Designing a nanobody against an S-type pyocin domain-containing protein

How can one binder suit a surface that mixes oily and aromatic side chains with both positive and negative charges? That is the problem at this mostly helical site on an S-type pyocin domain-containing protein from Gammaproteobacteria. All structures and effects on binding described here are computed predictions, not laboratory measurements.

Target: MTLSGSRQIPGWSQCIFTLIVLMVKRHTRRFGELEDNKLMIERLEKILTNKLTATDIDKRFYTHEIRELERYRMLGIPDDVNDKSVWNDAHTATLEDFKINEKTQPLYTSEAEDAYIKAELKNSLGSK

Starting nanobody: QVQLVESGGGLVQAGGSLRLSCAASRRTDDFHSVAWFRQAPGKEREFVAKILIRSDVATYGDSVKGRFTISRDKGKNTVYLQMDSLKPEDTAVYYCAAGQSRYAYYESDDFDYWGQGTQVTVSS

Structure prediction before any mutation:
Amino acid sequence: MTLSGSRQIPGWSQCIFTLIVLMVKRHTRRFGELEDNKLMIERLEKILTNKLTATDIDKRFYTHEIRELERYRMLGIPDDVNDKSVWNDAHTATLEDFKINEKTQPLYTSEAEDAYIKAELKNSLGSK
Amino acid sequence: QVQLVESGGGLVQAGGSLRLSCAASRRTDDFHSVAWFRQAPGKEREFVAKILIRSDVATYGDSVKGRFTISRDKGKNTVYLQMDSLKPEDTAVYYCAAGQSRYAYYESDDFDYWGQGTQVTVSS
Repeated sequence: MTLSGSRQIPGWSQCIFTLIVLMVKRHTRRFGELEDNKLMIERLEKILTNKLTATDIDKRFYTHEIRELERYRMLGIPDDVNDKSVWNDAHTATLEDFKINEKTQPLYTSEAEDAYIKAELKNSLGSK
Repeated sequence: QVQLVESGGGLVQAGGSLRLSCAASRRTDDFHSVAWFRQAPGKEREFVAKILIRSDVATYGDSVKGRFTISRDKGKNTVYLQMDSLKPEDTAVYYCAAGQSRYAYYESDDFDYWGQGTQVTVSS
């Protein structure tokens, strides 16, 4: 029996991962609707339903986002507030916690990065 | 600490060209984006151009599209703004700004580090 057959049977990893996906959504939503975050969250939802196997990029992404959310909460920032003065320090500290060099160990898939770039180009061409 | 220093401003006749430089005290590879903003007297700071450091994708404000080109030298800590077909309405103080956040878009408060500005004056 494959793991896809067990998606109707609750497990510890399914329950924990549901919470992980909810926390990532909560944190990324504070920054607005961004195409790269949208695609990464869609990947996490497929991983939750066993339609996709998590890669190192997926694991770095959600691990980083959850620790960064924790930092925002420790600073007393409500989950739905984008405090632009905090992001740089929180992001950098979180990368250091996991010893991530974002240039060689990406947090986003190439597809998600391409979506971000396409959205940037669309805004330049069609925005005021 | 990050320091940004603009240079290349000056007086130029309408139709002319100028090239602005923004020298950073740290490698530009450490930023997500570098942007140029401008502020004319009595007006709010206006977005001019942005370059995404990793991809070199450039975006432009509507008033400068087709006339200005943002670029960078990957081997140097420098971002450039080539300004062609200059008009009197381009007269402003031009500021270089750098953002660490992938959420830095087009508003001045999206950017973390700022230069002191360089004056560009376009005479008719």

Numbering is sequential along each chain rather than by an antibody scheme. Each round edits the template, the best nanobody so far, and is compared with it.

Round 1. What does H32F/Y103R, in binding loops CDR1 and CDR3, do?

Result: Predicted binding is greatly reduced, and the template stays. Binder His32 had hydrogen-bonded to target Tyr116, while binder Tyr103 lay against target Phe31, Leu34 and Trp87 and hydrogen-bonded to Asn37. The variant cannot be placed reliably. A charge in that nonpolar patch is a plausible cause, though either edit could contribute.

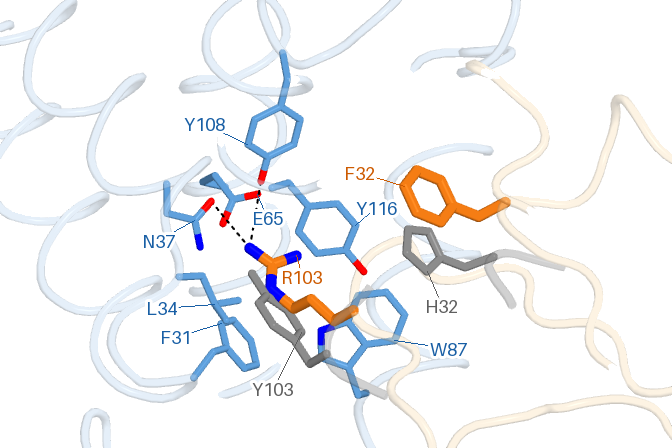
Y103R/H32F is shown with old side chains gray, new ones orange, and target residues, including Phe31, Trp87 and Tyr116, blue. Here and below, any dashes link polar atoms that lie close in one sampled model; some don't hold up in repeat predictions, and the text doesn't count them.

Round 2. How does R102Y/D109H, in CDR3, fare?

Result: It ranks far lower and is dropped. In the template, binder Arg102 forms a salt bridge with target Asp36, as does binder Asp109 with target Lys84. Removing both charges may explain why no dependable complex emerges.

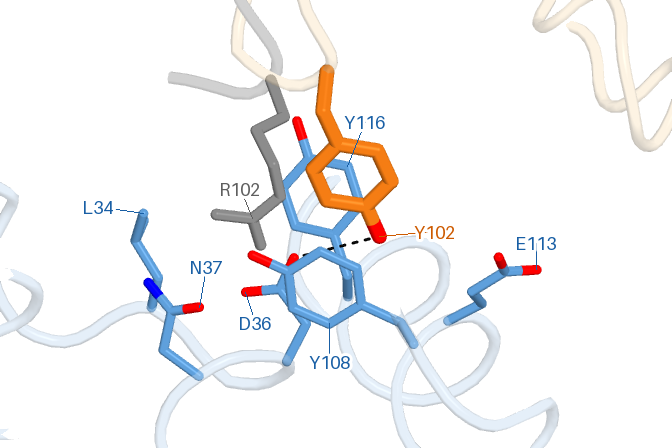
R102Y is shown with target Asp36, Tyr108 and Tyr116.

Round 3. What follows from R102G/Y105S, also in CDR3?

Result: Predicted binding is sharply reduced, so neither edit is kept. Binder Arg102 had also touched target Tyr108 and Tyr116, and binder Tyr105 had met target Leu34 and Glu120. Shrinking both probably leaves too little to fill this space, although the variant's placement is uncertain.

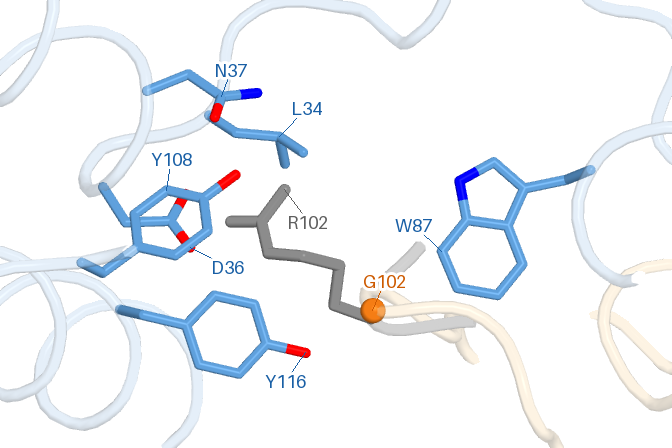
R102G is overlaid on the template's pose, with target Asp36, Tyr108 and Tyr116.

Round 4. Where does S55A/G99S, in CDR2 and CDR3, rank?

Result: It ranks higher and becomes the template. Binder Ala55 touches target Ile117 as serine did, and a methyl group may suit that oily neighbor better. Binder position 99 has no steady target contact before or after, and binder Asp62 and Gln100 lose theirs, so the contacts leave the gain largely unexplained.

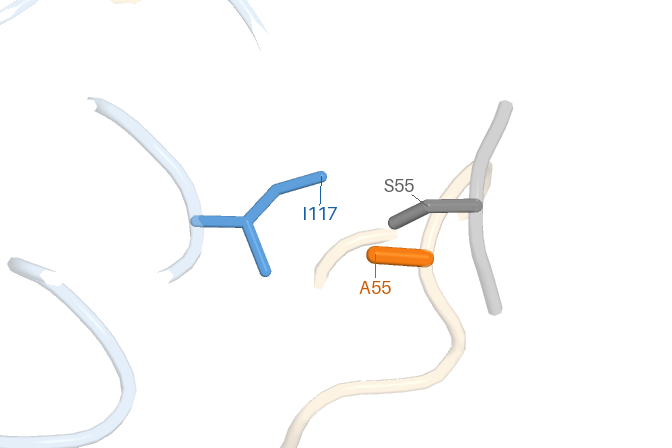
S55A is shown beside target Ile117.

Round 5. What is the effect of Y105G/Y113L in CDR3?

Result: Predicted binding is improved, and both edits carry forward. Binder position 105 gives up its contact with target Leu34, and binder position 113 its hydrogen bond to target Asn88. Binder Tyr106 newly reaches target Lys128. The loop may settle differently, but the contacts offer no clear explanation.

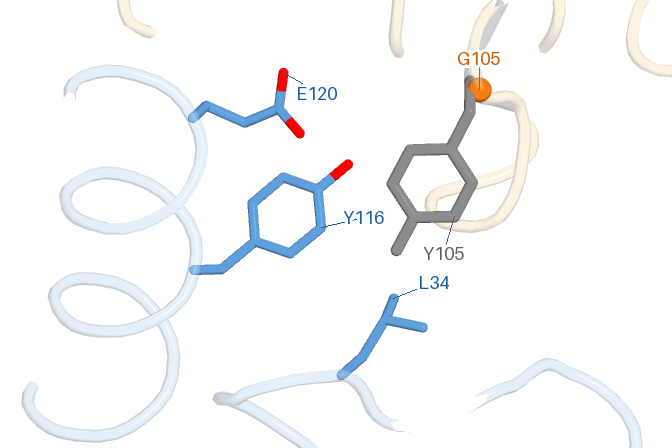
Y105G is shown with target Leu34, Tyr116 and Glu120.

Round 6. How does S101N/D109W, in CDR3, compare?

Result: The pair ranks far lower and is discarded. Binder Asn101 still meets target Trp87, but binder Trp109 only grazes target Lys84, where aspartate made a salt bridge. Binder Arg102 and Tyr106 also lose contacts. The missing charge pair is a likely, though unisolated, cause.

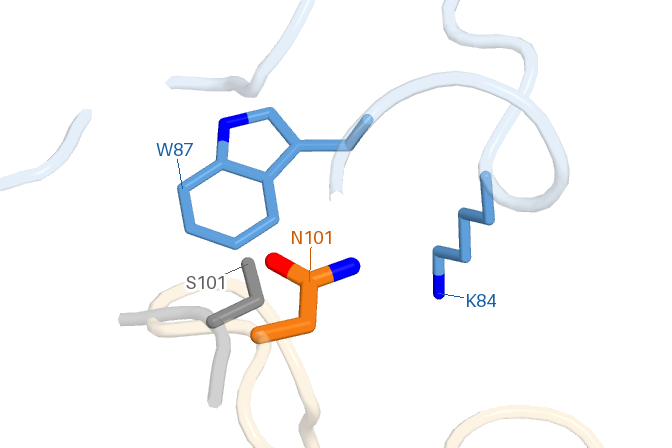
S101N is shown with target Lys84 and Trp87.

Round 7. What happens with R102L/Y103I in CDR3?

Result: Predicted binding is heavily reduced, and the template stands. No trustworthy pose is found. These aliphatic side chains cannot reproduce the salt bridge to target Asp36 or the hydrogen bond to target Asn37, and isoleucine may fit the aromatic patch less well than a flat ring.

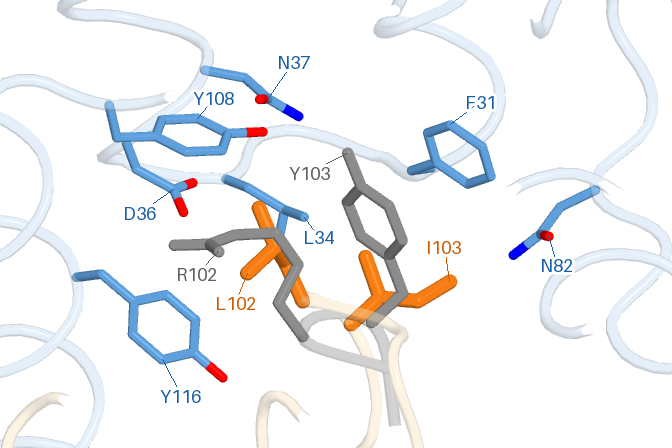
R102L/Y103I is shown with target Phe31, Leu34, Asp36 and Asn37.

Round 8. What comes of V57T/Y103F, in CDR2 and CDR3?

Result: It ranks far lower and is set aside. Its position on the target is unresolved. Binder Phe103 keeps the ring but lacks the hydroxyl, suggesting that the hydrogen bond to target Asn37 matters. However, threonine also adds polarity where binder Val57 rested on target Glu120 and Leu121.

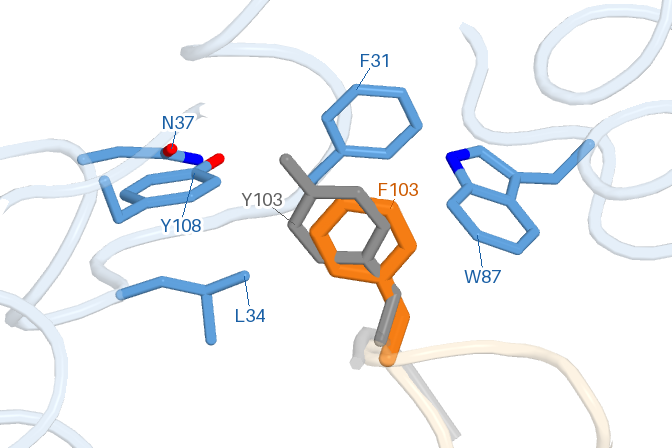
Y103F is shown with target Phe31, Leu34, Asn37 and Trp87.

Round 9. How does L52F/R102Q, in CDR2 and CDR3, perform?

Result: Predicted binding is essentially unchanged, and the template remains. Binder Phe52 adds target Ile117 to leucine's contacts. Binder Gln102 loses the salt bridge to target Asp36 but hydrogen-bonds to target Tyr108 and keeps its backbone bond to Tyr116. Binder Lys50 loses its bridge to target Glu120, so gains and losses may cancel.

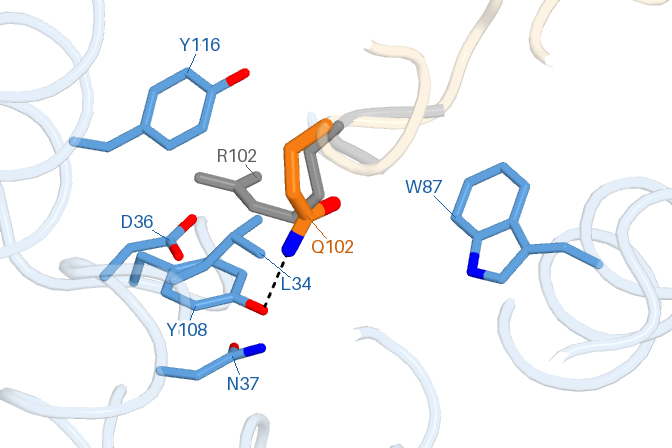
R102Q is shown with target Leu34, Asp36, Tyr108 and Tyr116.

Round 10. What does T28L/L113Y, in CDR1 and CDR3, do?

Result: It ranks about the same and is not adopted. Binder position 28 has no lasting target contact either way, and the restored binder Tyr113 merely brushes target Asn88. Both positions appear peripheral.

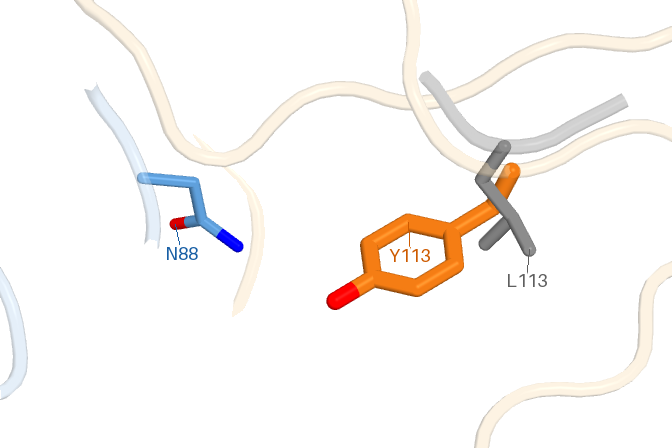
L113Y is shown beside target Asn88.

Round 11. Where does R54S/D112Q, in CDR2 and CDR3, rank?

Result: It ranks roughly level with the template, which stays. Binder position 54 loses its salt bridge to target Glu113. Binder position 112 trades a glancing contact with target Asn88 for a hydrogen bond to the backbone of target Lys84. The bridge may be dispensable, or the new bond may compensate.

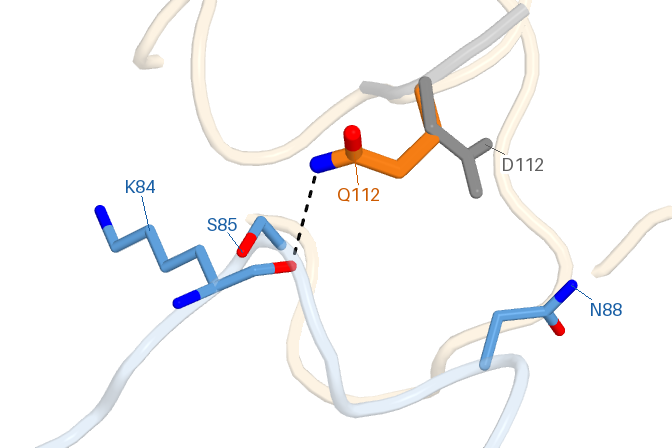
D112Q is shown with target Lys84, Ser85 and Asn88.

Round 12. What follows from D29W/R102Q, in CDR1 and CDR3?

Result: Predicted binding is about unchanged, and neither edit is kept. Binder position 29 loses only a faint contact with target Lys103. Binder Gln102 again hydrogen-bonds to target Tyr108 and lies against Leu34 and Tyr116, suggesting that a long, neutral, polar side chain can stand in for arginine.

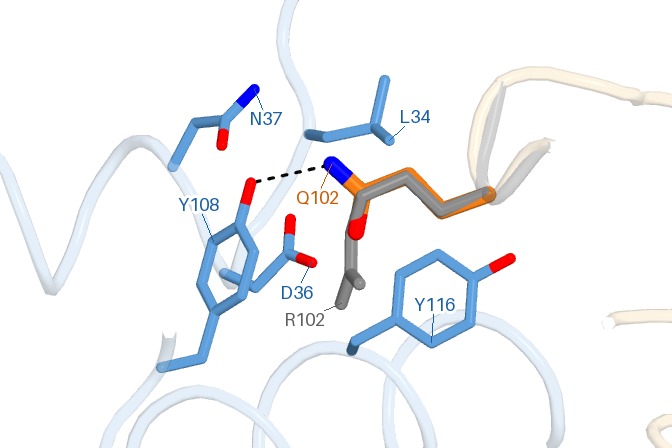
R102Q is shown among target Leu34, Asp36, Asn37, Tyr108 and Tyr116.

Round 13. How does T59R/G105F, in CDR2 and CDR3, fare?

Result: It ranks higher and becomes the template. Where binder Thr59 touched target Ser124, arginine lies along target Glu120 and Leu121 and hydrogen-bonds to the backbone of Glu120 and Asn123. Binder Phe105 covers target Leu34 and Tyr116, which glycine did not. Elsewhere, binder Phe47 and Tyr106 reach target Leu125, and binder Arg102 adds a bridge to target Glu113. Either the new bonds or the extra nonpolar burial could drive the gain.

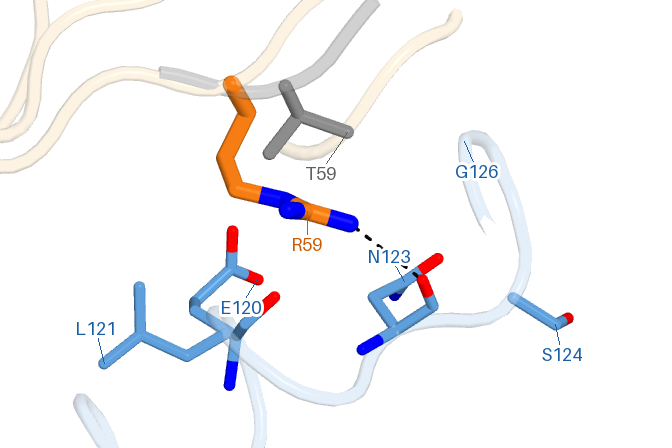
T59R is shown with target Glu120, Leu121, Asn123 and Ser124.

Round 14. What is the effect of Y106Q/D110T in CDR3?

Result: Predicted binding is greatly reduced, so the template holds. Binder Tyr106 had hydrogen-bonded to target Glu120 and leaned on Leu125, while binder Asp110 paired with target Lys84. The variant has no reliable pose, perhaps through loss of the ring, the charge or both.

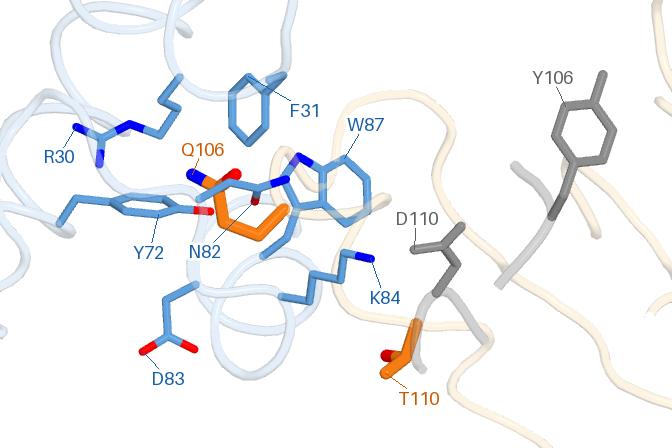
Y106Q/D110T is overlaid on the template's pose, with target Phe31, Lys84 and Trp87.

Round 15. How does Y103L/D109Y, in CDR3, compare?

Result: It ranks far lower and is dropped. Leucine lacks the ring and hydroxyl that binder Tyr103 offers target Phe31, Trp87 and Asn37, and tyrosine lacks the charge that binder Asp109 offers target Lys84. Either loss could explain the absence of a convincing complex.

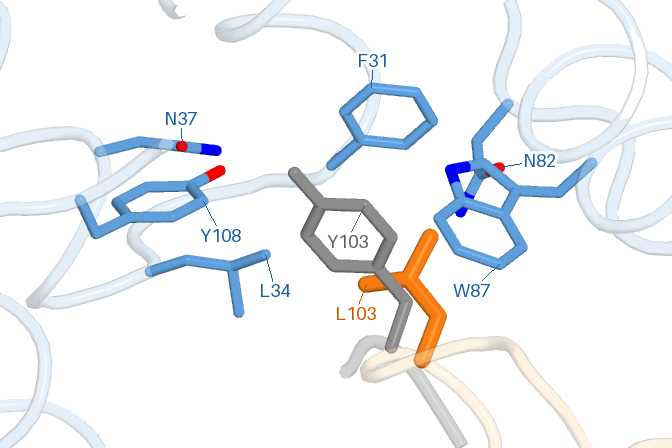
Y103L is shown with target Phe31, Leu34, Asn37 and Trp87.

The best design comes from round 13 and carries S55A/T59R/G99S/Y105F/Y113L relative to the start. It ranks far higher than the starting nanobody, and its interface is predicted with confidence.

Final nanobody: QVQLVESGGGLVQAGGSLRLSCAASRRTDDFHSVAWFRQAPGKEREFVAKILIRADVARYGDSVKGRFTISRDKGKNTVYLQMDSLKPEDTAVYYCAASQSRYAFYESDDFDLWGQGTQVTVSS

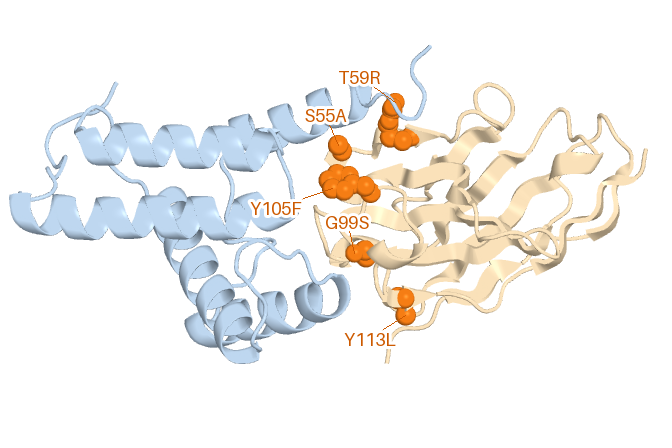
The final complex shows the target in pale blue and the binder in pale orange, with side chains that differ from the start as orange spheres.

The predictions favor an interface led by CDR3, though paired edits make each assignment an inference. Binder position 103 appears to need tyrosine, with a ring for target Phe31, Leu34 and Trp87 and a hydroxyl for Asn37. Binder position 102 suits a long polar side chain, arginine or glutamine, beside target Tyr108 and Tyr116. Aspartates at binder positions 109 and 110 complement target Lys84, and binder Tyr106 spans target Glu120 and Leu125. Binder position 105 tolerates glycine, but phenylalanine there is favored in combination with Arg59 in CDR2. Small nonpolar residues at binder positions 55 and 57 match target Ile117 and Leu121.

On these predictions, the changes to avoid in the binder are replacing Tyr103 or Tyr106, removing the negative charge at 109 or 110, and putting glycine, leucine or tyrosine at 102.